A glutamate sat on a strand among the largely hydrophobic side chains of the binding site, with an arginine and an aspartate on a neighbouring helix. The target was the Mth938-like domain-containing protein from Profftella, possibly a single domain of it, and the binder was a 66-residue minibinder. Every structure and outcome here was computed, and none was measured.

Target sequence: MELKKIINTKHQTIVAYTNYGVKFRNGIFYTKSFLVSPEIDPIFWSINKYNFLTKKDFIHISKFNPSVVILGTGNIQHFIHPKLTYILTQKNIGIECMNNQAACRTYNILVSDDIKAMLALILD

Starting binder: MKIDLDRDLPFLPYDKENDRYYLLSEAAVPEGQGFSMKFLEMLQKILQKAGFDARIENYILYVRKV

This is the structural model for those sequences.
Amino acid sequence: MELKKIINTKHQTIVAYTNYGVKFRNGIFYTKSFLVSPEIDPIFWSINKYNFLTKKDFIHISKFNPSVVILGTGNIQHFIHPKLTYILTQKNIGIECMNNQAACRTYNILVSDDIKAMLALILD
Amino acid sequence: MKIDLDRDLPFLPYDKENDRYYLLSEAAVPEGQGFSMKFLEMLQKILQKAGFDARIENYILYVRKV
């Protein structure tokens, strides 16, 4: 068995957040909304404002089966109505909403403690 | 991992009178817009591992530097 890259997706932590984008530990810079977890590379997410969220977005997120979703709603925290997120609650998947800077920091803390967290970050 | 409460968890308000940080759960706020108890419990464990005095009382997480 060849020595494969041991430092794969489990090192998807965020090293910088700005109003214009997010830089990951591997140096890649994202300017559009994304979903990420320790097991996946960032996935493009078409939502650019919190008020465009629908049940379909949370159904899609639920299919990754994280333990908790950290939702960054932009520069300030916005409330997301439980009618949109009930699929996560029904599957015992936590969801926590906060501003983007807090979301990035919280995501890093959770993954450092081996929690199966998913960061859903809305960038305008 | 070293955790700086102000840098890493900026959504934790600081109570200057009691010299502690706190986080309200959805059960502790009138509109139910707080954080889940599951999330508070995750943070409590992480912060305790990091050497903080972290405890949950009356659906509120309290954190103090030790």
């Amino acid at each position: 068995m060849e020595l494969k890259k041991i430092i794969n997706t489990k090192h998807q932590t965020i090293v910088a957040y700005t109003n214009y984008g997010v830089k990951f530990r591997n140096g890649i810079f994202y300017t559009k909304s994304f979903l990420v977890s320790p097991e996946i590379d960032p996935i493009f997410w078409s939502i650019n404002k919190y008020n465009f969220l629908t049940k379909k977005d949370f159904i899609h997120i639920s299919k990754f089966n994280p333990s908790v979703v950290i939702l960054g709603t932009g520069n300030i925290q916005h409330f997301i109505h439980p009618k949109l997120t009930y699929i996560l609650t029904q599957k015992n998947i936590g969801i926590e909403c906060m501003n983007n800077q807090a979301a990035c920091r919280t995501y890093n803390i959770l993954v450092s403690d081996d929690i199966k967290a998913m960061l859903a970050l809305i960038l305008d | 991992m070293k955790i700086d409460l102000d840098r890493d968890l900026p959504f934790l308000p600081y109570d200057k009178e009691n010299d502690r940080y706190y986080l309200l759960s959805e059960a502790a706020v009138p509109e139910g817009q707080g954080f889940s108890m599951k999330f508070l419990e995750m943070l409590q464990k992480i912060l305790q591992k990091a050497g903080f005095d972290a405890r949950i009382e009356n659906y509120i997480l309290y954190v103090r530097k030790v």

At the start, the binder's N-terminal loop lay along the target helix bearing Ala102, Arg105 and Ile109. A second loop brought Phe35 and Ser36 to the target's Glu96, and the binder's first helix presented Phe39, Met42 and Ile46. Each step made replacements in the running best and was compared with it.

## Step 1: F35H, F39H, I46N

Together, F35H, F39H and I46N were predicted to be severely damaging. The binder's loop residue Phe35 had rested on the target's Glu96, its helical Phe39 on Glu96 and Thr106, and Ile46 on Ile109 and Asp113. The variant could not be placed reliably. Making all three positions more polar probably removed too much hydrophobic surface.

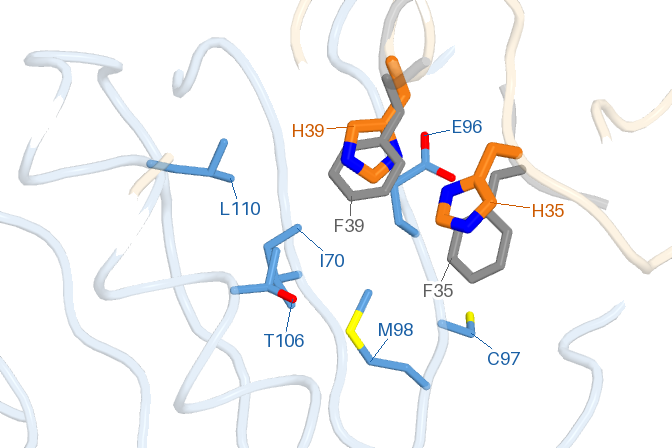
F35H and F39H laid onto the earlier pose near target Glu96, Met98 and Thr106, with old side chains gray, new ones orange and target residues blue. Only one of the repeated predictions is pictured each time, with dashes for its possible hydrogen bonds; the discussion ignores those that don't recur across predictions.

## Step 2: M42R

M42R was predicted to be tolerated, scoring about level with the running best. On the binder's helix, methionine had touched the target's Val68 and Ile115. Arginine kept only Ile115, and the binder shifted. Its long aliphatic stem may have partly substituted for methionine. The starting design remained the running best.

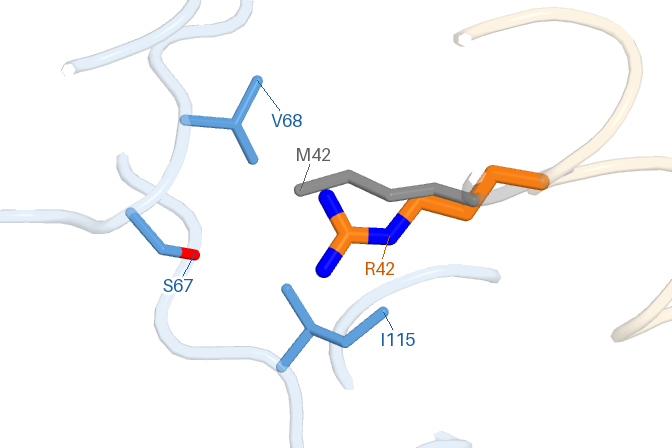
M42R beside target Ser67, Val68 and Ile115.

## Step 3: M42F, Y59H

The pair M42F and Y59H scored above the running best and took its place. Phe42 kept the target's Val68 and Ile115 and added Ser67. Along the same binder helix, Lys38 gained packing on Ser67, Phe39 on Leu110 and Ile46 on Ile115. Loop position 59 had no lasting target contact either way, so a better-fitting ring at 42 was the likelier explanation, though it was not tested alone.

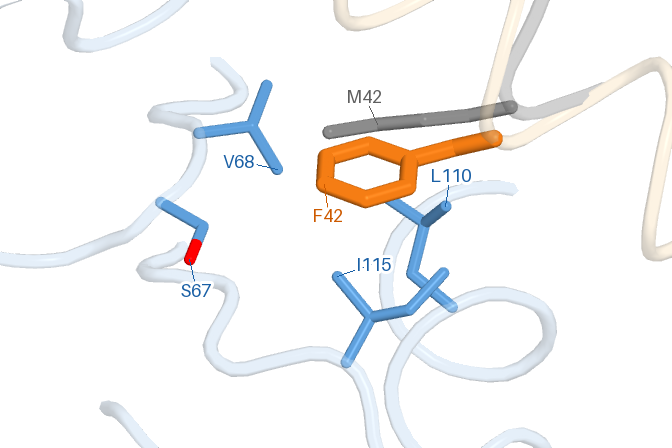
M42F among target Ser67, Val68, Leu110 and Ile115.

## Step 4: E26K

E26K was predicted to stabilize the complex and was carried forward. The binder's loop glutamate had made no steady contact, and lysine only grazed the target's Ile95. The charge reversal may have mattered, but the contacts did not explain the gain.

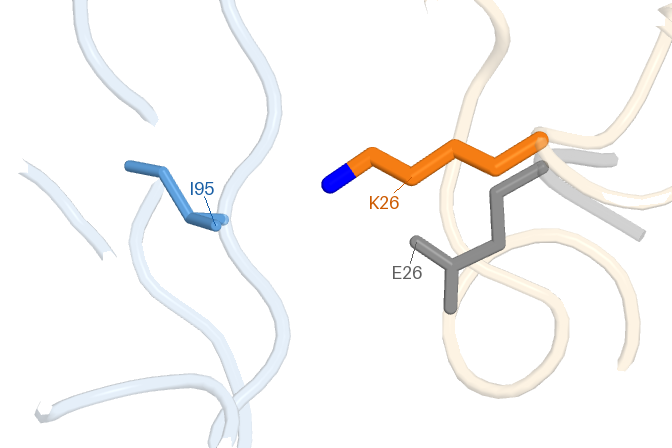
E26K near target Ile95.

## Step 5: E31P

With E31P the design scored about the same, and the running best stood. The binder's loop glutamate had lacked a steady partner, while proline just brushed the target's Phe79 and Pro82, apparently too lightly to matter.

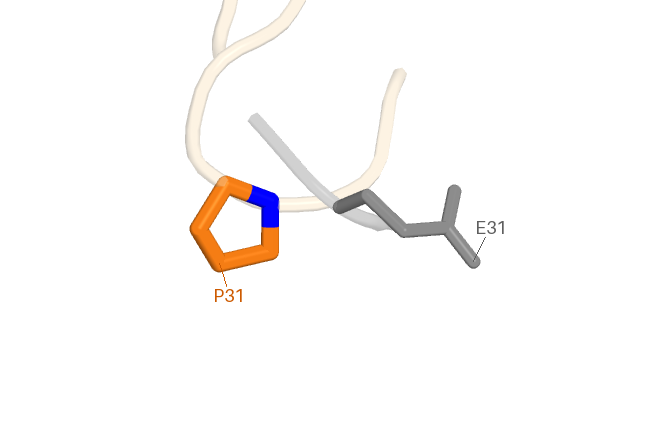
E31P, with no target residue close enough to be drawn.

## Step 6: F11T, F35Y

F11T with F35Y scored far below the running best. The binder's loop residue Phe11 had covered the target's Met98 and Ala102; threonine instead made a backbone hydrogen bond with Arg105. Tyr35 lay on Met98 rather than Glu96. The binder moved, its Met1 leaving Ile109 and its Arg7 leaving Arg105 for the vicinity of the target's Arg25. Either replacement could have contributed.

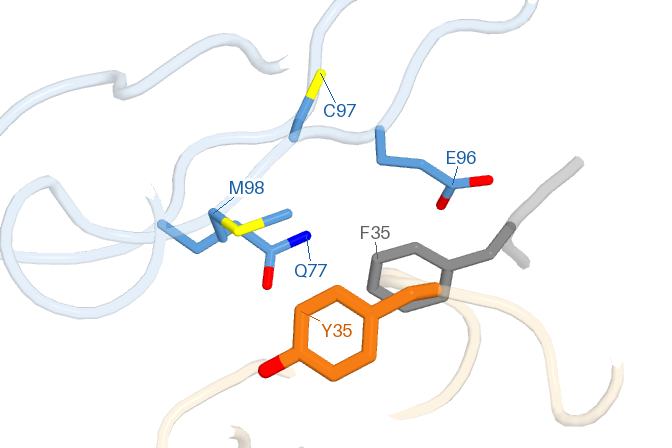
F35Y with target Gln77, Glu96, Cys97 and Met98.

## Step 7: D8W, Q33R, F39Y

Combining D8W, Q33R and F39Y was predicted to destabilize the complex greatly. In the binder's loops, Asp8 had formed a salt bridge with the target's Arg105, and Gln33 had touched Phe79. Phe39 had nestled among Ile70, Glu96, Thr106 and Leu110. No dependable pose emerged. The lost charge pair and a hydroxyl forced into mostly nonpolar surroundings were both plausible causes.

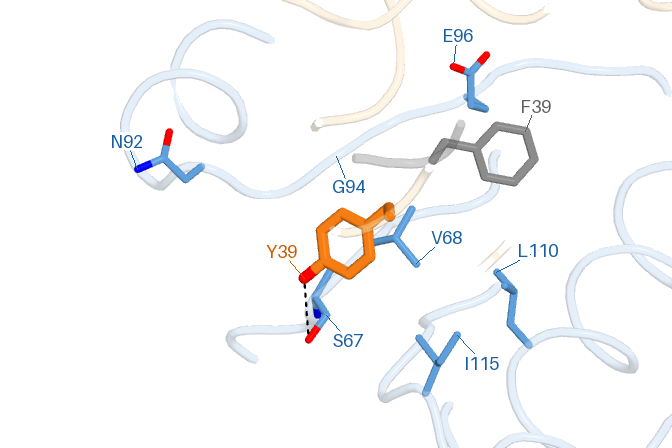
F39Y near target Val68, Glu96, Leu110 and Ile115.

## Step 8: F11I, K26E, F35Y

The replacements F11I, K26E and F35Y were predicted to be highly damaging. Ile11 traded the target's Met98 and Ala102 for Tyr17 and a backbone hydrogen bond with Arg105. Tyr35 again lay on Met98, and the binder shifted much as in step 6. K26E also undid the favorable replacement of step 4, losing the faint touch on Ile95.

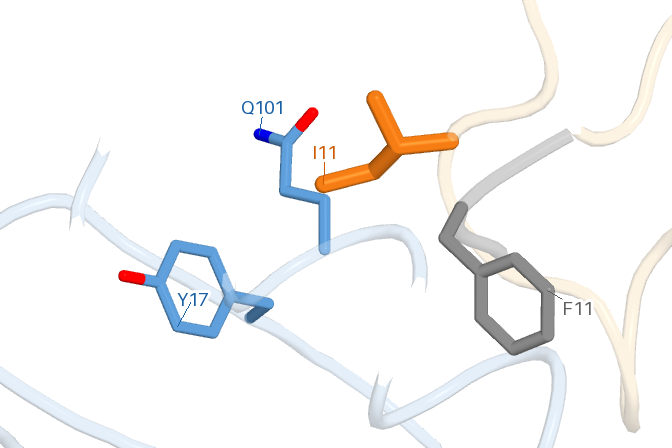
F11I near target Tyr17 and Gln101, with the old binder laid onto the new pose.

## Step 9: F11V

On its own, F11V scored far below the running best. Valine left the target's Met98 and Ala102, touching Gln101 and making a backbone hydrogen bond with Arg105. The binder was displaced, and its Asp8 paired with the target's Arg25. Valine was probably too small to hold this loop in place.

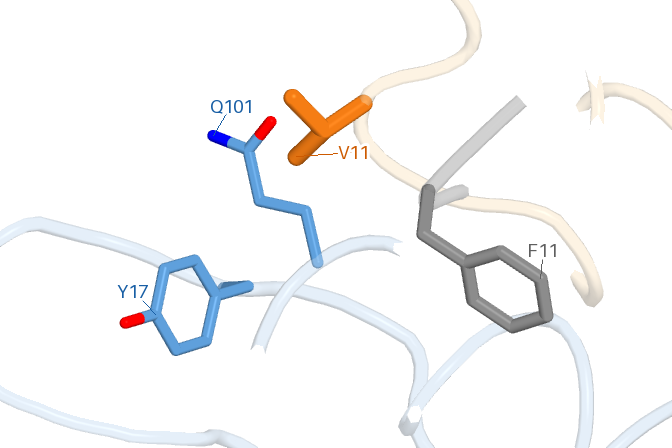
F11V near target Tyr17 and Gln101, with the old binder laid onto the new pose.

## Step 10: F11I, Q33E, E41K

A large destabilization was predicted for F11I, Q33E and E41K together. Ile11 again went to the target's Tyr17 and Arg105 in a shifted pose. Glu33 kept Phe79 and added a backbone hydrogen bond with Gln77, while helix position 41 stayed out of steady contact. The new hydrogen bonds apparently did not offset the displacement.

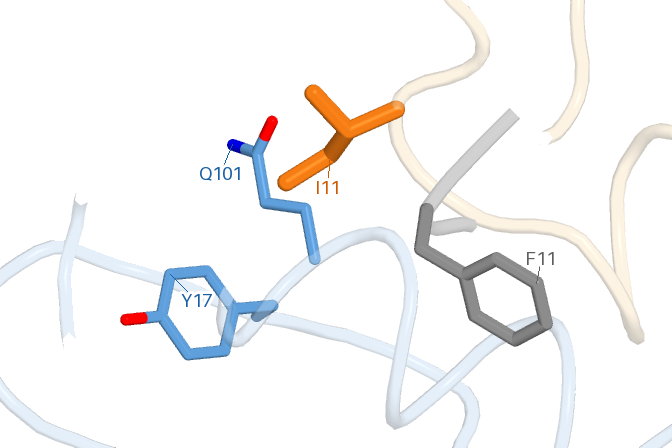
F11I beside target Tyr17 and Gln101, with the old binder laid onto the new pose.

## Step 11: F11I, P13R, L24P

F11I, P13R and L24P were predicted to be advantageous, and all three entered the running best. This time Ile11 stayed on the target's Met98, losing only Ala102. The binder's Pro10 gained Arg105, and Ile3 took over from Met1 on Ile109. Strand positions 13 and 24 made no steady target contact before or after. Changing them may have reshaped the binder so that isoleucine fitted, but no replacement could be credited alone.

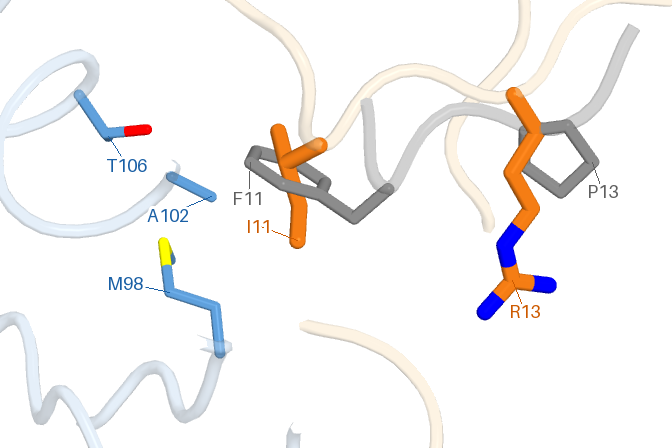
F11I and P13R with target Met98, Ala102 and Thr106.

## Step 12: F35L

F35L scored far below the running best. Leucine still lay against the target's Glu96, and the binder's Gln33 regained Phe79, so the contacts did not account for the drop. A flat ring may cover this strand better than a branched chain.

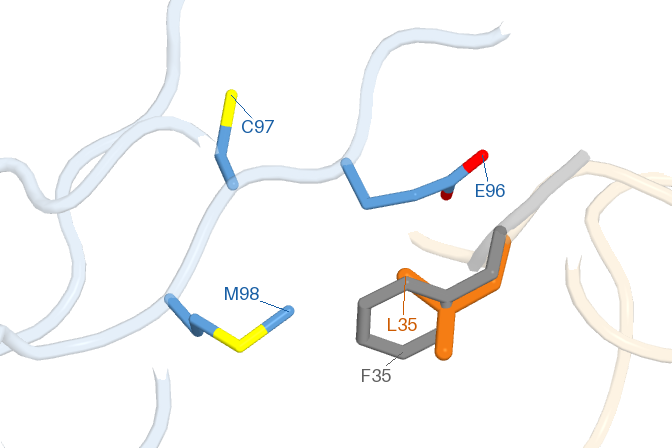
F35L against target Glu96, Cys97 and Met98.

## Step 13: P10I, K38R, F39M

P10I, K38R and F39M were predicted to destabilize the complex strongly. Ile10 added the target's Gln101 to proline's contacts with Ala102 and Arg105. Lys38 had hydrogen-bonded to the backbones of Ser67 and Asn92, whereas arginine kept only Asn92. Met39 held Glu96 and Leu110 but lost Ile70 and Thr106, and the binder's Phe42 left Ser67. A more loosely seated helix was one likely cost.

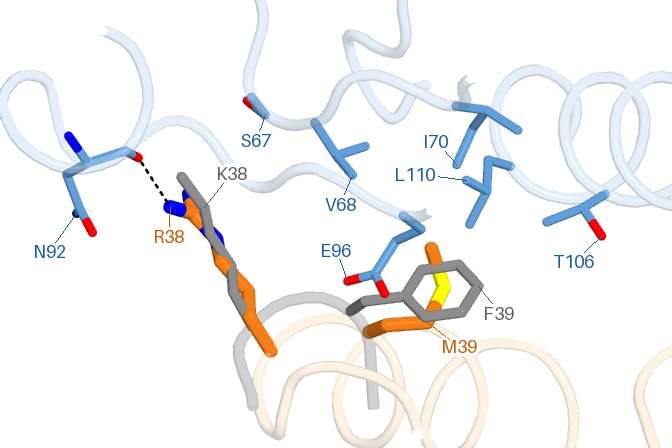
F39M and K38R with target Ser67, Ile70, Asn92, Glu96, Thr106 and Leu110.

## Step 14: F35L, S36Y, F39Y

The set F35L, S36Y and F39Y was predicted to be very damaging. All three binder positions had met the target's Glu96, with Ser36 hydrogen-bonding through both backbone and side chain. The variant found no convincing placement. F35L had already been costly alone, and the two tyrosines may have added crowding.

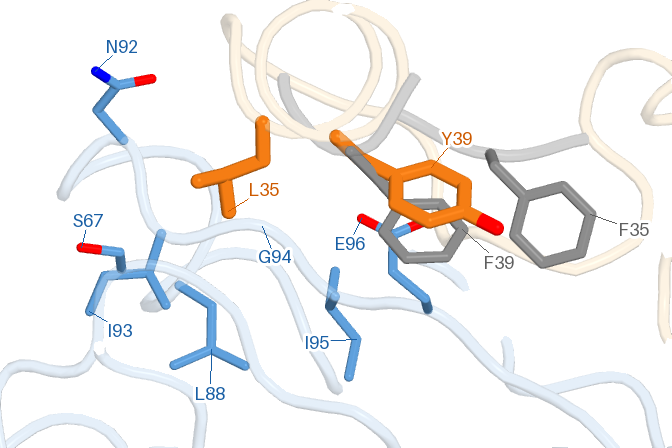
F39Y and F35L laid onto the earlier pose near target Asn92, Gly94, Ile95 and Glu96.

## Step 15: S36V, K38Q

S36V with K38Q scored below the running best. Val36 kept the backbone hydrogen bond with the target's Glu96, but having no hydroxyl, it merely packed where serine had made another. Gln38 only skimmed Ser67, Asn92 and Gly94, without lysine's hydrogen bonds, and the binder's Phe39 lost Ile70. The missing polar links probably explained the decline.

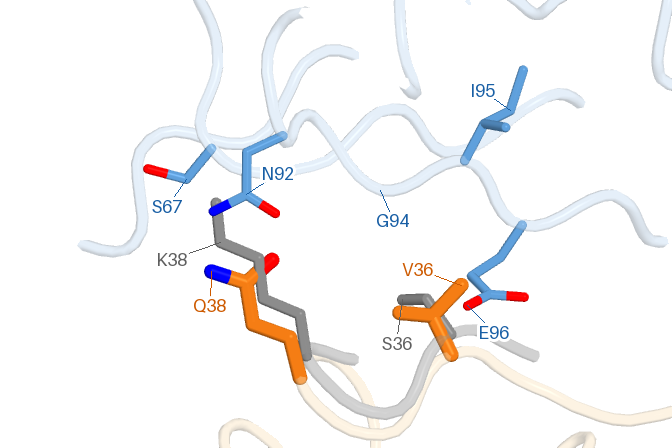
K38Q and S36V beside target Ser67, Asn92, Gly94 and Glu96.

## Step 16: I46N

I46N alone was predicted to be heavily damaging. On the binder's helix, isoleucine had packed against the target's Ile109, Leu110, Asp113 and Ile115. Asparagine offered just a hydrogen bond to the Ile109 backbone, and the binder's Met1 lost Ser112. A short polar side chain seemed a poor match for this hydrophobic patch.

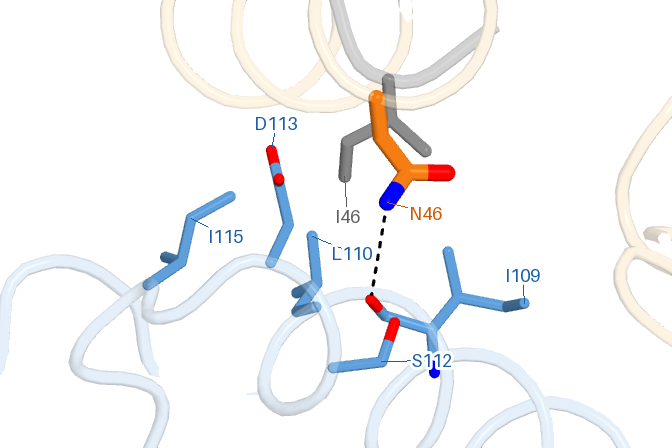
I46N with target Ile109, Leu110, Asp113 and Ile115.

## Step 17: I46K

I46K scored below the running best, though by less than I46N. Lysine's carbon chain retained the target's Ile109, Leu110 and Ile115, which probably softened the loss, but it formed no salt bridge with Asp113. Elsewhere the binder's Leu9 gained Thr106, while Met1 lost Ser112, Lys38 its hydrogen bond to Ser67, and Phe39 its contact with Ile70.

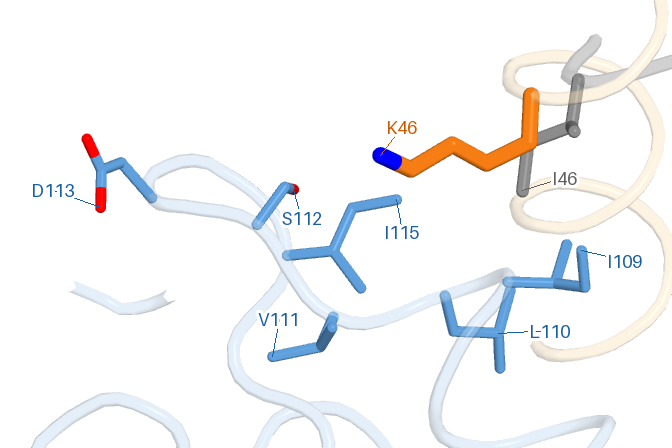
I46K with target Ile109, Leu110, Asp113 and Ile115.

## The resulting design

The best design overall came from step 11 and carried F11I, P13R, L24P, E26K, M42F and Y59H. It scored far above the start, with a confidently predicted interface.

Final binder: MKIDLDRDLPILRYDKENDRYYLPSKAAVPEGQGFSMKFLEFLQKILQKAGFDARIENHILYVRKV

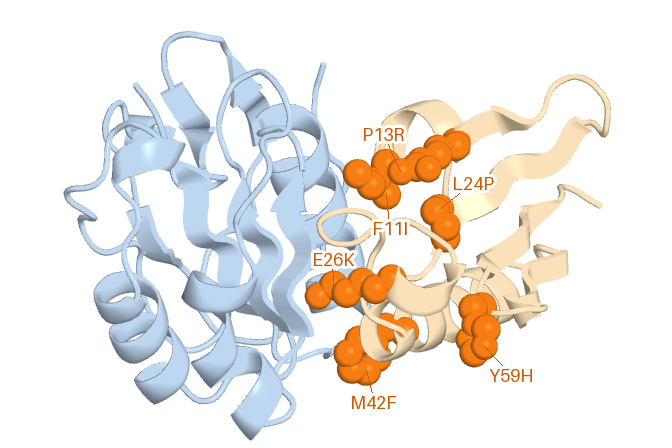
The final complex, with the target pale blue, the binder pale orange and side chains that differ from the start as orange spheres.

## What the predictions favored

The predictions favored a hydrophobic face on the binder's helix: Phe39 against the target's Ile70, Glu96, Thr106 and Leu110, Phe42 on Val68 and Ile115, and Ile46 on Ile109, Leu110 and Ile115. Polar links flanked it, from Lys38 to the Ser67 and Asn92 backbones and from Lys49 to Asp113. At the target's Glu96, the preferred arrangement was Phe35 for packing and a small hydrogen-bonding Ser36. Position 11 suited a sizeable hydrophobic side chain on Met98, with isoleucine faring well only alongside P13R and L24P. Lysine was favored over glutamate at 26.

The clearest replacements to avoid were valine at 11, leucine at 35, and asparagine or lysine at 46. Every variant that altered Ser36, Lys38 or Phe39 also scored lower, although those positions were changed only in combinations.